The target is nucleoid-associated protein IPM51_12750 from Bacteroidota.

Target sequence: MLGKMGDMYAKLKEAKKLADEIKNKLEQTLVEGEAASGDIKVQVNGNRKVLSVTIASAVQHGDKIFLEENIVKALNEALIKAEKLNEEEMKKAAGGILPGFS

Starting antibody Fv, numbered sequentially along each chain: VH: QVQLVQSGAEVKKPGSSVKVSCKASGGLISKDAIGWVRQAPGQGLEWVGSVVPVLDYTNYARKFQGRVTITADKSSNIAYMELTSLRFEDTAVYYCARQRLDRLSPGIYLLHSAMDVWGQGTTVTVSS VL: QSALTQPPSASGSPGQSVTISCTGTYNGGVNLVQPSWYQQHAGKVPKLMIFEVSKRPSGVPDRFSGSKSGNTASLTVSGLQAEDEADYYCSSKIGDTVFLVFGGGTKLTVL

Predicted starting complex, target first:
Amino acid sequence: MLGKMGDMYAKLKEAKKLADEIKNKLEQTLVEGEAASGDIKVQVNGNRKVLSVTIASAVQHGDKIFLEENIVKALNEALIKAEKLNEEEMKKAAGGILPGFS
Amino acid sequence: QVQLVQSGAEVKKPGSSVKVSCKASGGLISKDAIGWVRQAPGQGLEWVGSVVPVLDYTNYARKFQGRVTITADKSSNIAYMELTSLRFEDTAVYYCARQRLDRLSPGIYLLHSAMDVWGQGTTVTVSS
Amino acid sequence: QSALTQPPSASGSPGQSVTISCTGTYNGGVNLVQPSWYQQHAGKVPKLMIFEVSKRPSGVPDRFSGSKSGNTASLTVSGLQAEDEADYYCSSKIGDTVFLVFGGGTKLTVL
Repeated sequence: MLGKMGDMYAKLKEAKKLADEIKNKLEQTLVEGEAASGDIKVQVNGNRKVLSVTIASAVQHGDKIFLEENIVKALNEALIKAEKLNEEEMKKAAGGILPGFS
Repeated sequence: QVQLVQSGAEVKKPGSSVKVSCKASGGLISKDAIGWVRQAPGQGLEWVGSVVPVLDYTNYARKFQGRVTITADKSSNIAYMELTSLRFEDTAVYYCARQRLDRLSPGIYLLHSAMDVWGQGTTVTVSS
Repeated sequence: QSALTQPPSASGSPGQSVTISCTGTYNGGVNLVQPSWYQQHAGKVPKLMIFEVSKRPSGVPDRFSGSKSGNTASLTVSGLQAEDEADYYCSSKIGDTVFLVFGGGTKLTVL
């Protein structure tokens, strides 16, 4: 029993180490979202932190509702991509450590 | 191989501005990122900011926000750093350096923090 | 004060090994994100020696090695040679910030 618990503990410890390394890698990843045909662009990182919003002059000085709706659209696109990237990276790590999850 | 060549030394008065150029050869700045690092006399290295031209994205150290503008001109293959409202403590050597940028998929890039190619440095002296 | 703390100096004799530490001391031991190490000889530009914790650029001898444990990165120079006398800087993004930070530097003396 103790040997089997020791083996599971070692696997869980390695899984956490890999998860932490994935978080570090994703911190350096830039994920772009866009809306309004590229006139609104957003950058988030792979850990879903919003880094910047860029708005073309024509949209900045145009309709307020259009601007607000498209900022939300661009943000959600970027955040969805970042979430999907995180899931893909975590699945790869789990498949390498916990065979049978693949 | 990529090389970075910077503009010459500058002597400036307090309250003025300086614009340092960094010309790349053997590679395109539009495919990577350019970071700026300064070193005051007898002091360590200090990151000023970086530009990622393909994303039109800049990131500045908090202490320089509001005074620094970093740009890239893809057609001339030159990056620029402009620092305004100069003070005596801005006296330093200013380096540009390449940070690699890997495109993982459309709209997803890995920006390496490591600076693998450095310019020769530009001495900026702020004095009365 | 930098958020990355390095000892101000280190020394060793030719042939020995020296390890230089770099610890994230900002706000409760901040995690280092892909630390790098730079060598700078007096009057010269910095040179990248280690990136992504432990990787060496082409042309950097394998006697330079890097590691990381928790919020501390380490540069080890084995088989110390006179030419290794230089300033060494670590660099990293700190935790969840967008900022790149350099350590204060370590002057390595070869005795």

Every structure and effect described here comes from computational prediction, not measurement.

## Round 1

Problem: Is predicted binding gained or reduced with VL N31G/V33R?

Solution: Neither; it is about unchanged, and the starting design remains the parent. In CDR-L1, glycine gives up the hydrogen bond from N31 to target N24. Arginine touches N24 instead, leaving valine's contacts with target E27 and Q28. The changes may offset each other or simply matter little.

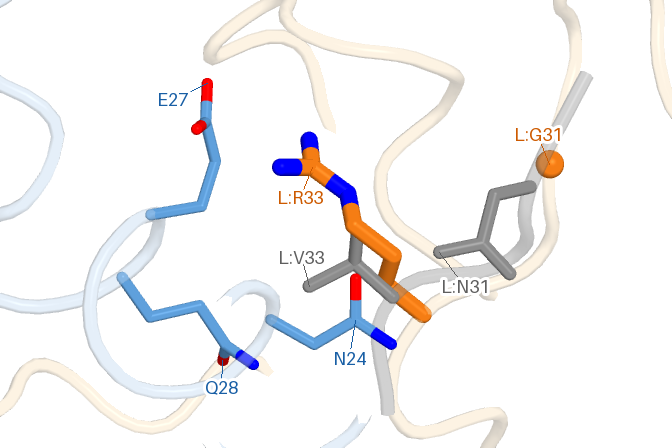
VL N31G/V33R near target N24, E27 and Q28, with old side chains gray, new ones orange and target residues blue. In every panel, a dashed line is a polar contact in that particular model; the description keeps to bonds found in a majority of the models.

## Round 2

Problem: If I introduce VH G107S, does predicted binding go down?

Solution: Yes, it drops sharply, so the parent stays. G107 in CDR-H3 forms a backbone hydrogen bond with the main chain of target strand residue E32. The serine variant cannot be placed reliably. This pairing may need glycine's flexibility or small size.

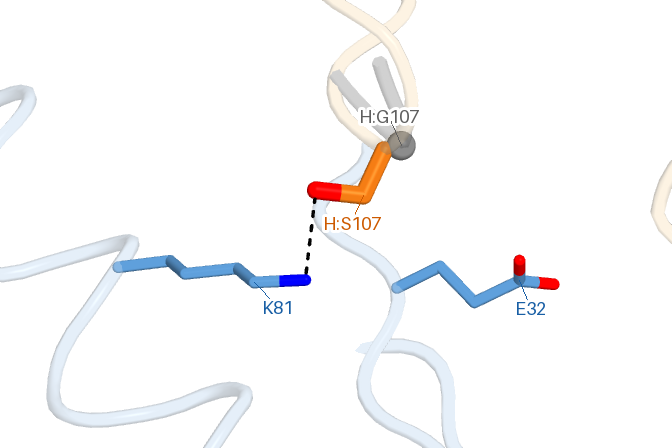
VH G107S near target E32 and K81.

## Round 3

Problem: Weaker or stronger in prediction: the binder with VH I108W/VL Q34N?

Solution: Much weaker, and both are discarded. In the parent, I108 in CDR-H3 rests against target V31, and Q34 in CDR-L1 against target Q28. The variant has no dependable binding arrangement. Tryptophan may crowd the strand, or the shorter asparagine may fail to reach.

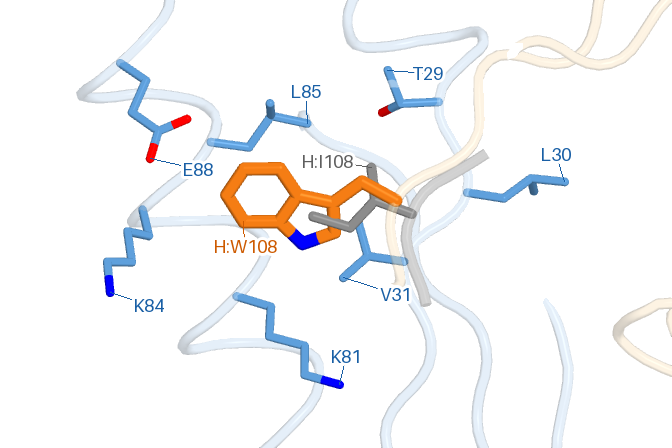
VH I108W near target T29, L30, V31, K81 and L85.

## Round 4

Problem: Classify the effect of VH L110E/VL K93R on predicted affinity: enhancing, neutral or detrimental?

Solution: Enhancing, and this becomes the parent. In CDR-H3, glutamate keeps leucine's contact with target Q28, adds a hydrogen bond to it and reaches target K25. In CDR-L3, lysine only grazes the target, whereas arginine lies against target E27 and hydrogen-bonds to the N24 backbone.

Contacts from VL Q34 to target Q28 and VL V98 to target L51 disappear. Both new side chains plausibly suit this polar, charged helix, but this round cannot divide the credit.

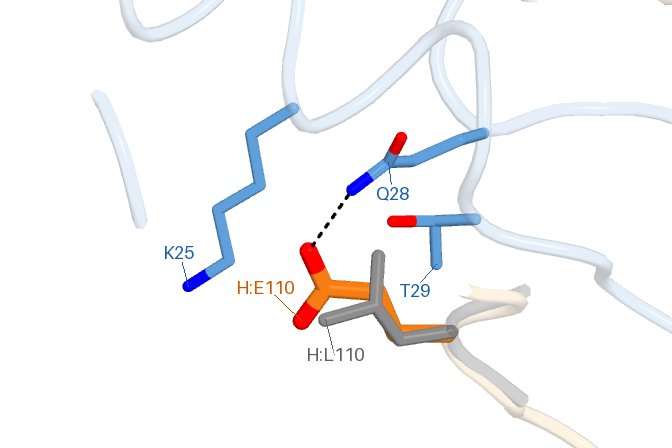
VH L110E near target K25, Q28 and T29.

## Round 5

Problem: Is modelled binding gained or reduced with VH Y109W?

Solution: Reduced, so tyrosine stays. This CDR-H3 position keeps its backbone bond to target L30, and tryptophan also leans on that residue. However, CDR-H2 loses the contacts of L55 with target E32 and Y57 with target L30, plus the salt bridge from D56 to target K41. The larger ring may displace the neighboring loop.

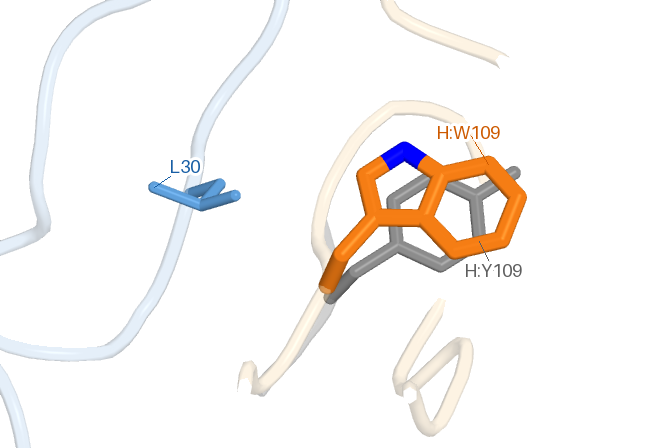
VH Y109W near target L30.

## Round 6

Problem: If I introduce VH Y57D, is binding expected to go down?

Solution: Yes, steeply, and the parent stands. Y57 in CDR-H2 covers target L30, Q43, L51 and S52; with aspartate, no reliable complex emerges. A short, charged side chain probably makes a poor cover for two leucines.

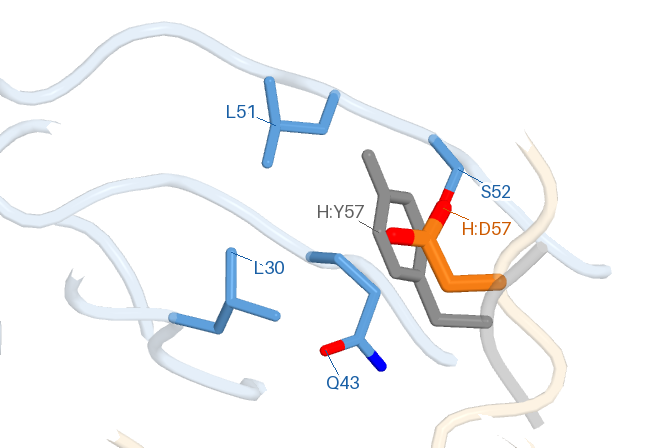
VH Y57D near target L30, Q43, L51 and S52.

## Round 7

Problem: Is the binder with VH Y57S/Y109H predicted to be weaker or stronger?

Solution: Far weaker, so neither is kept. Serine trades tyrosine's broad contact for a hydrogen bond to target Q43, while histidine preserves the backbone bond to target L30. New contacts from VL D96 to target N45 and K49 do not compensate. Lost hydrophobic coverage is a likely cause, though histidine may contribute.

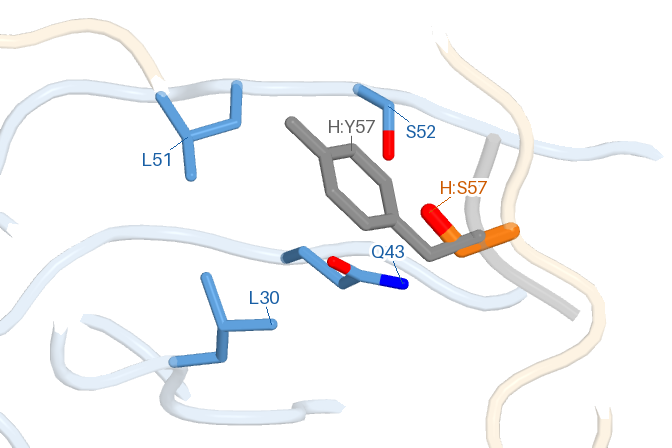
VH Y57S near target L30, Q43, L51 and S52.

## Round 8

Problem: Is VH D56S/Y57I enhancing, neutral or detrimental for computed affinity?

Solution: Detrimental, and the parent stays. Serine loses the salt bridge to target K41 and only brushes T54. Isoleucine retains just target Q43 from tyrosine's patch, and VH E110 loses its packing against target K25 and Q28. Hydrophobicity alone may not replace the ring, but the missing charge clouds that inference.

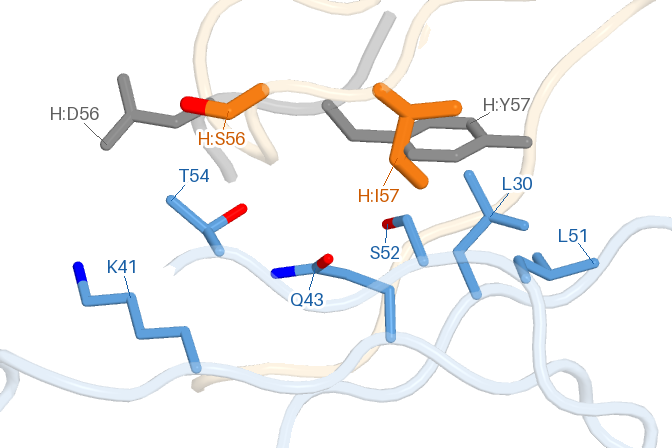
VH D56S/Y57I near target L30, K41, Q43, L51 and T54.

## Round 9

Problem: Is predicted binding gained or reduced with VH S113Y?

Solution: Gained, and the substitution is carried forward. In the parent, this CDR-H3 serine has no stable target contact. Tyrosine reaches target Q28, and VL R93 gains a hydrogen bond to the same residue, although VH E110 and L111 lose packing against target Q28 and L30 respectively. The ring may help organize the loops around Q28.

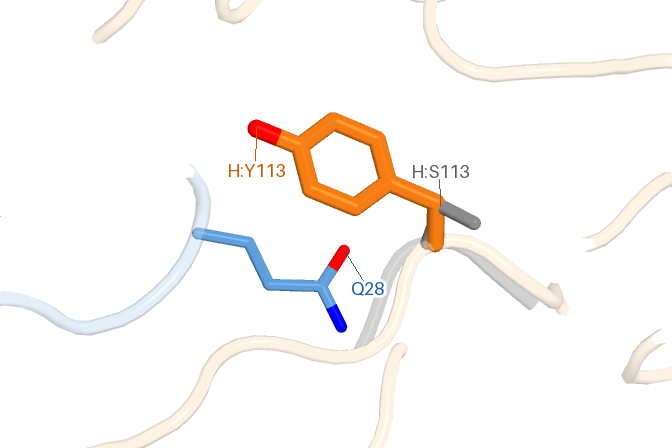
VH S113Y near target Q28.

## Round 10

Problem: If I introduce VH Y113H, does modelled binding go down?

Solution: No, it holds about steady, and the parent keeps tyrosine. Histidine makes no lasting target contact, but VH E110 settles against target Q28 again. Tyrosine's direct contact with Q28 therefore seems replaceable.

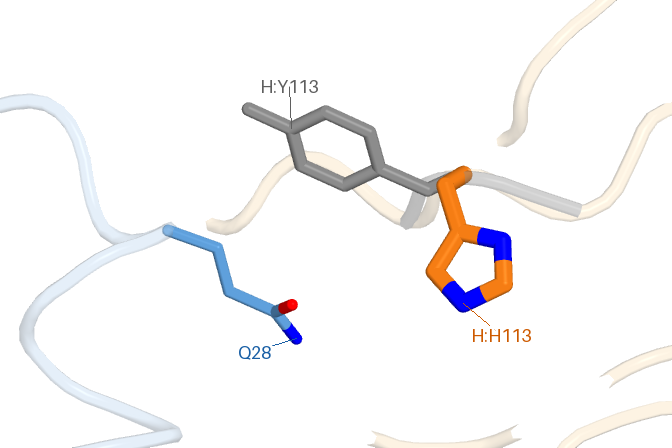
VH Y113H near target Q28.

## Round 11

Problem: Weaker or stronger in prediction: the binder with VH Y57R/I108L?

Solution: Much weaker, so both are dropped, and the variant has no trustworthy placement. Arginine would bring charge to target L30 and L51, while leucine changes the branching beside target V31. Either could disturb the fit.

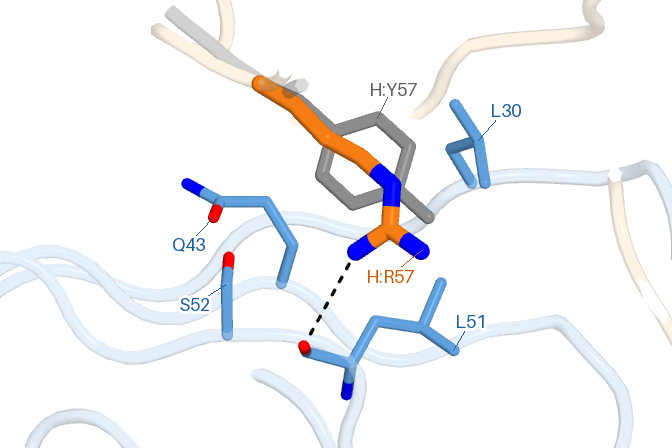
VH Y57R near target L30, Q43, L51 and S52.

## Round 12

Problem: Classify the effect of VH E110L on predicted affinity: enhancing, neutral or detrimental?

Solution: Detrimental, so glutamate stays. Leucine touches target K25 and Q28, but the hydrogen bonds to Q28 from both this position and VL R93 vanish. This reversion isolates part of round 4 and suggests that glutamate helps through polar bonding.

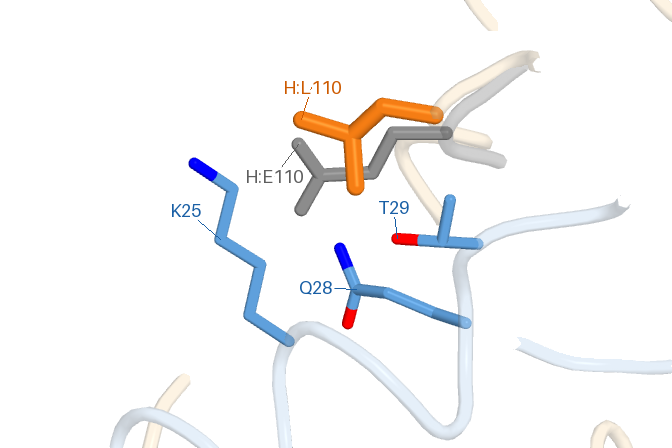
VH E110L near target K25, Q28 and T29.

## Round 13

Problem: Is computed binding gained or reduced with VH E110Y?

Solution: Neither; it is roughly level, and the parent stands. Tyrosine lies against target K25 and Q28 and preserves the hydrogen bond to Q28. Compared with leucine, this suggests that the bond matters more than a negative charge.

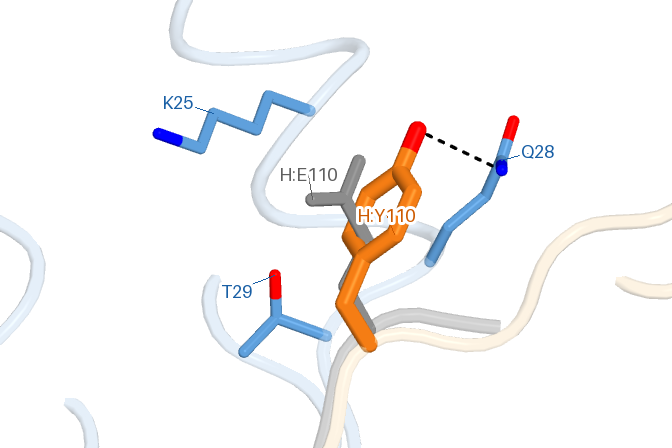
VH E110Y near target K25, Q28 and T29.

## Round 14

Problem: If I introduce VL R93K/D96Y, does predicted binding go down?

Solution: Yes, it falls a long way, and neither is kept. Lysine still meets target E27 but loses arginine's hydrogen bonds to N24 and Q28. Also in CDR-L3, tyrosine loses the backbone hydrogen bond to target K49 and merely skims the surface. Arginine's branched head may bridge partners that lysine cannot, though either substitution could drive the loss.

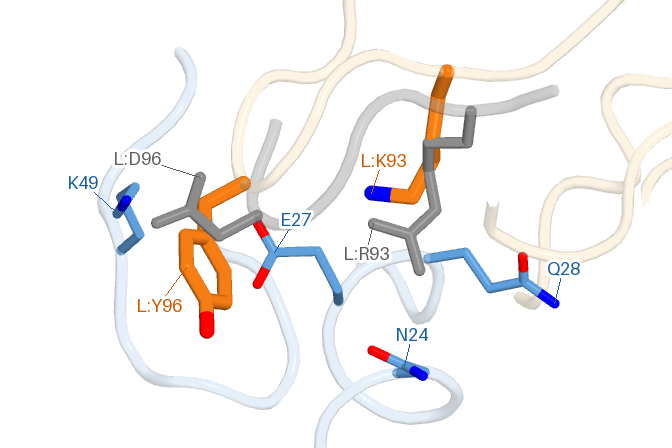
VL R93K/D96Y near target N24, E27, Q28 and K49.

## Round 15

Problem: Is the binder with VH L111V/VL Q34Y expected to be weaker or stronger?

Solution: Stronger, and it becomes the parent. Valine in CDR-H3 keeps the backbone pairing with target Q28, adds further backbone hydrogen bonding to it and restores contact with target L30. Where VL Q34 only grazes Q28, tyrosine rests against target N24 and Q28 and hydrogen-bonds to the K25 backbone.

VL V98 also gains target E27, while VH Y57 loses target S52. Valine may favor an extended backbone and tyrosine may span a gap to the helix, but their shares are unresolved.

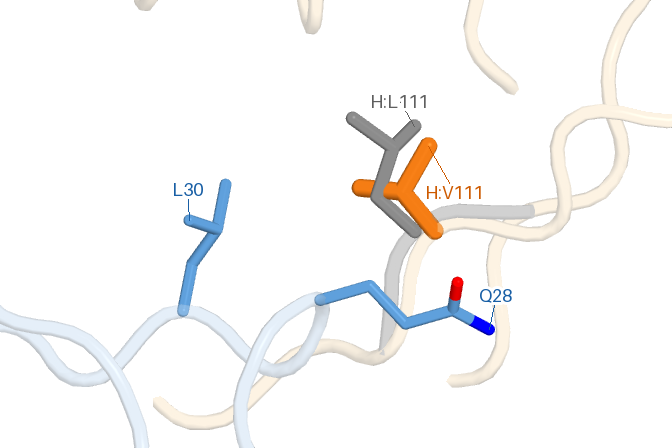
VH L111V near target Q28 and L30.

## Round 16

Problem: Is VH Y57K/Y109M enhancing, neutral or detrimental for modelled affinity?

Solution: Strongly detrimental, so the parent stays. There, Y57 covers target L30 and L51, and Y109 pairs with the L30 backbone. The variant's placement is too uncertain to reveal a cause. Lysine probably suits the leucines poorly, though methionine's effect is not isolated.

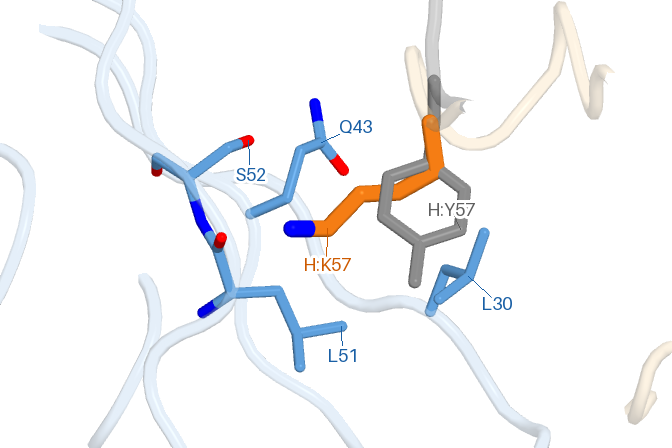
VH Y57K, laid onto the parent's pose, near target L30, Q43, L51 and S52.

## What the predictions favor

The best design comes from round 15 and is predicted to bind far better than the start, with a confidently modelled interface. It carries VH L110E/L111V/S113Y and VL Q34Y/K93R.

Final sequence: VH: QVQLVQSGAEVKKPGSSVKVSCKASGGLISKDAIGWVRQAPGQGLEWVGSVVPVLDYTNYARKFQGRVTITADKSSNIAYMELTSLRFEDTAVYYCARQRLDRLSPGIYEVHYAMDVWGQGTTVTVSS VL: QSALTQPPSASGSPGQSVTISCTGTYNGGVNLVYPSWYQQHAGKVPKLMIFEVSKRPSGVPDRFSGSKSGNTASLTVSGLQAEDEADYYCSSRIGDTVFLVFGGGTKLTVL

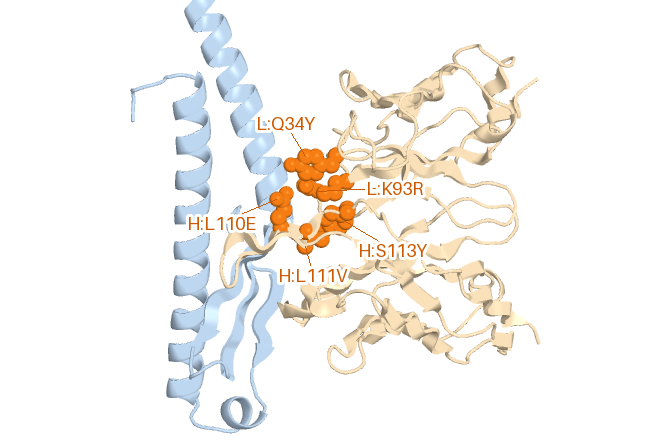
The final complex, with the target pale blue, the binder pale orange and side chains that differ from the start as orange spheres.

The predictions favor a CDR-H3 whose backbone pairs with target E32, L30 and Q28 through VH 107, 109 and 111. Glycine is preferred to serine at 107 and tyrosine to tryptophan at 109, with aliphatic residues at 108 and 111 in the best design. Alongside, VH Y57 covers target L30 and L51. Every variant replacing it fares worse, though only aspartate is tested alone.

Around target N24 to Q28, the predictions favor long side chains that can hydrogen-bond: glutamate or tyrosine at VH 110 and, on evidence from paired substitutions, VL R93 and Y34. Tyrosine or histidine serves at VH 113. They argue against charged or small residues at VH 57, added bulk along VH 107 to 109, and a purely hydrophobic side chain at VH 110.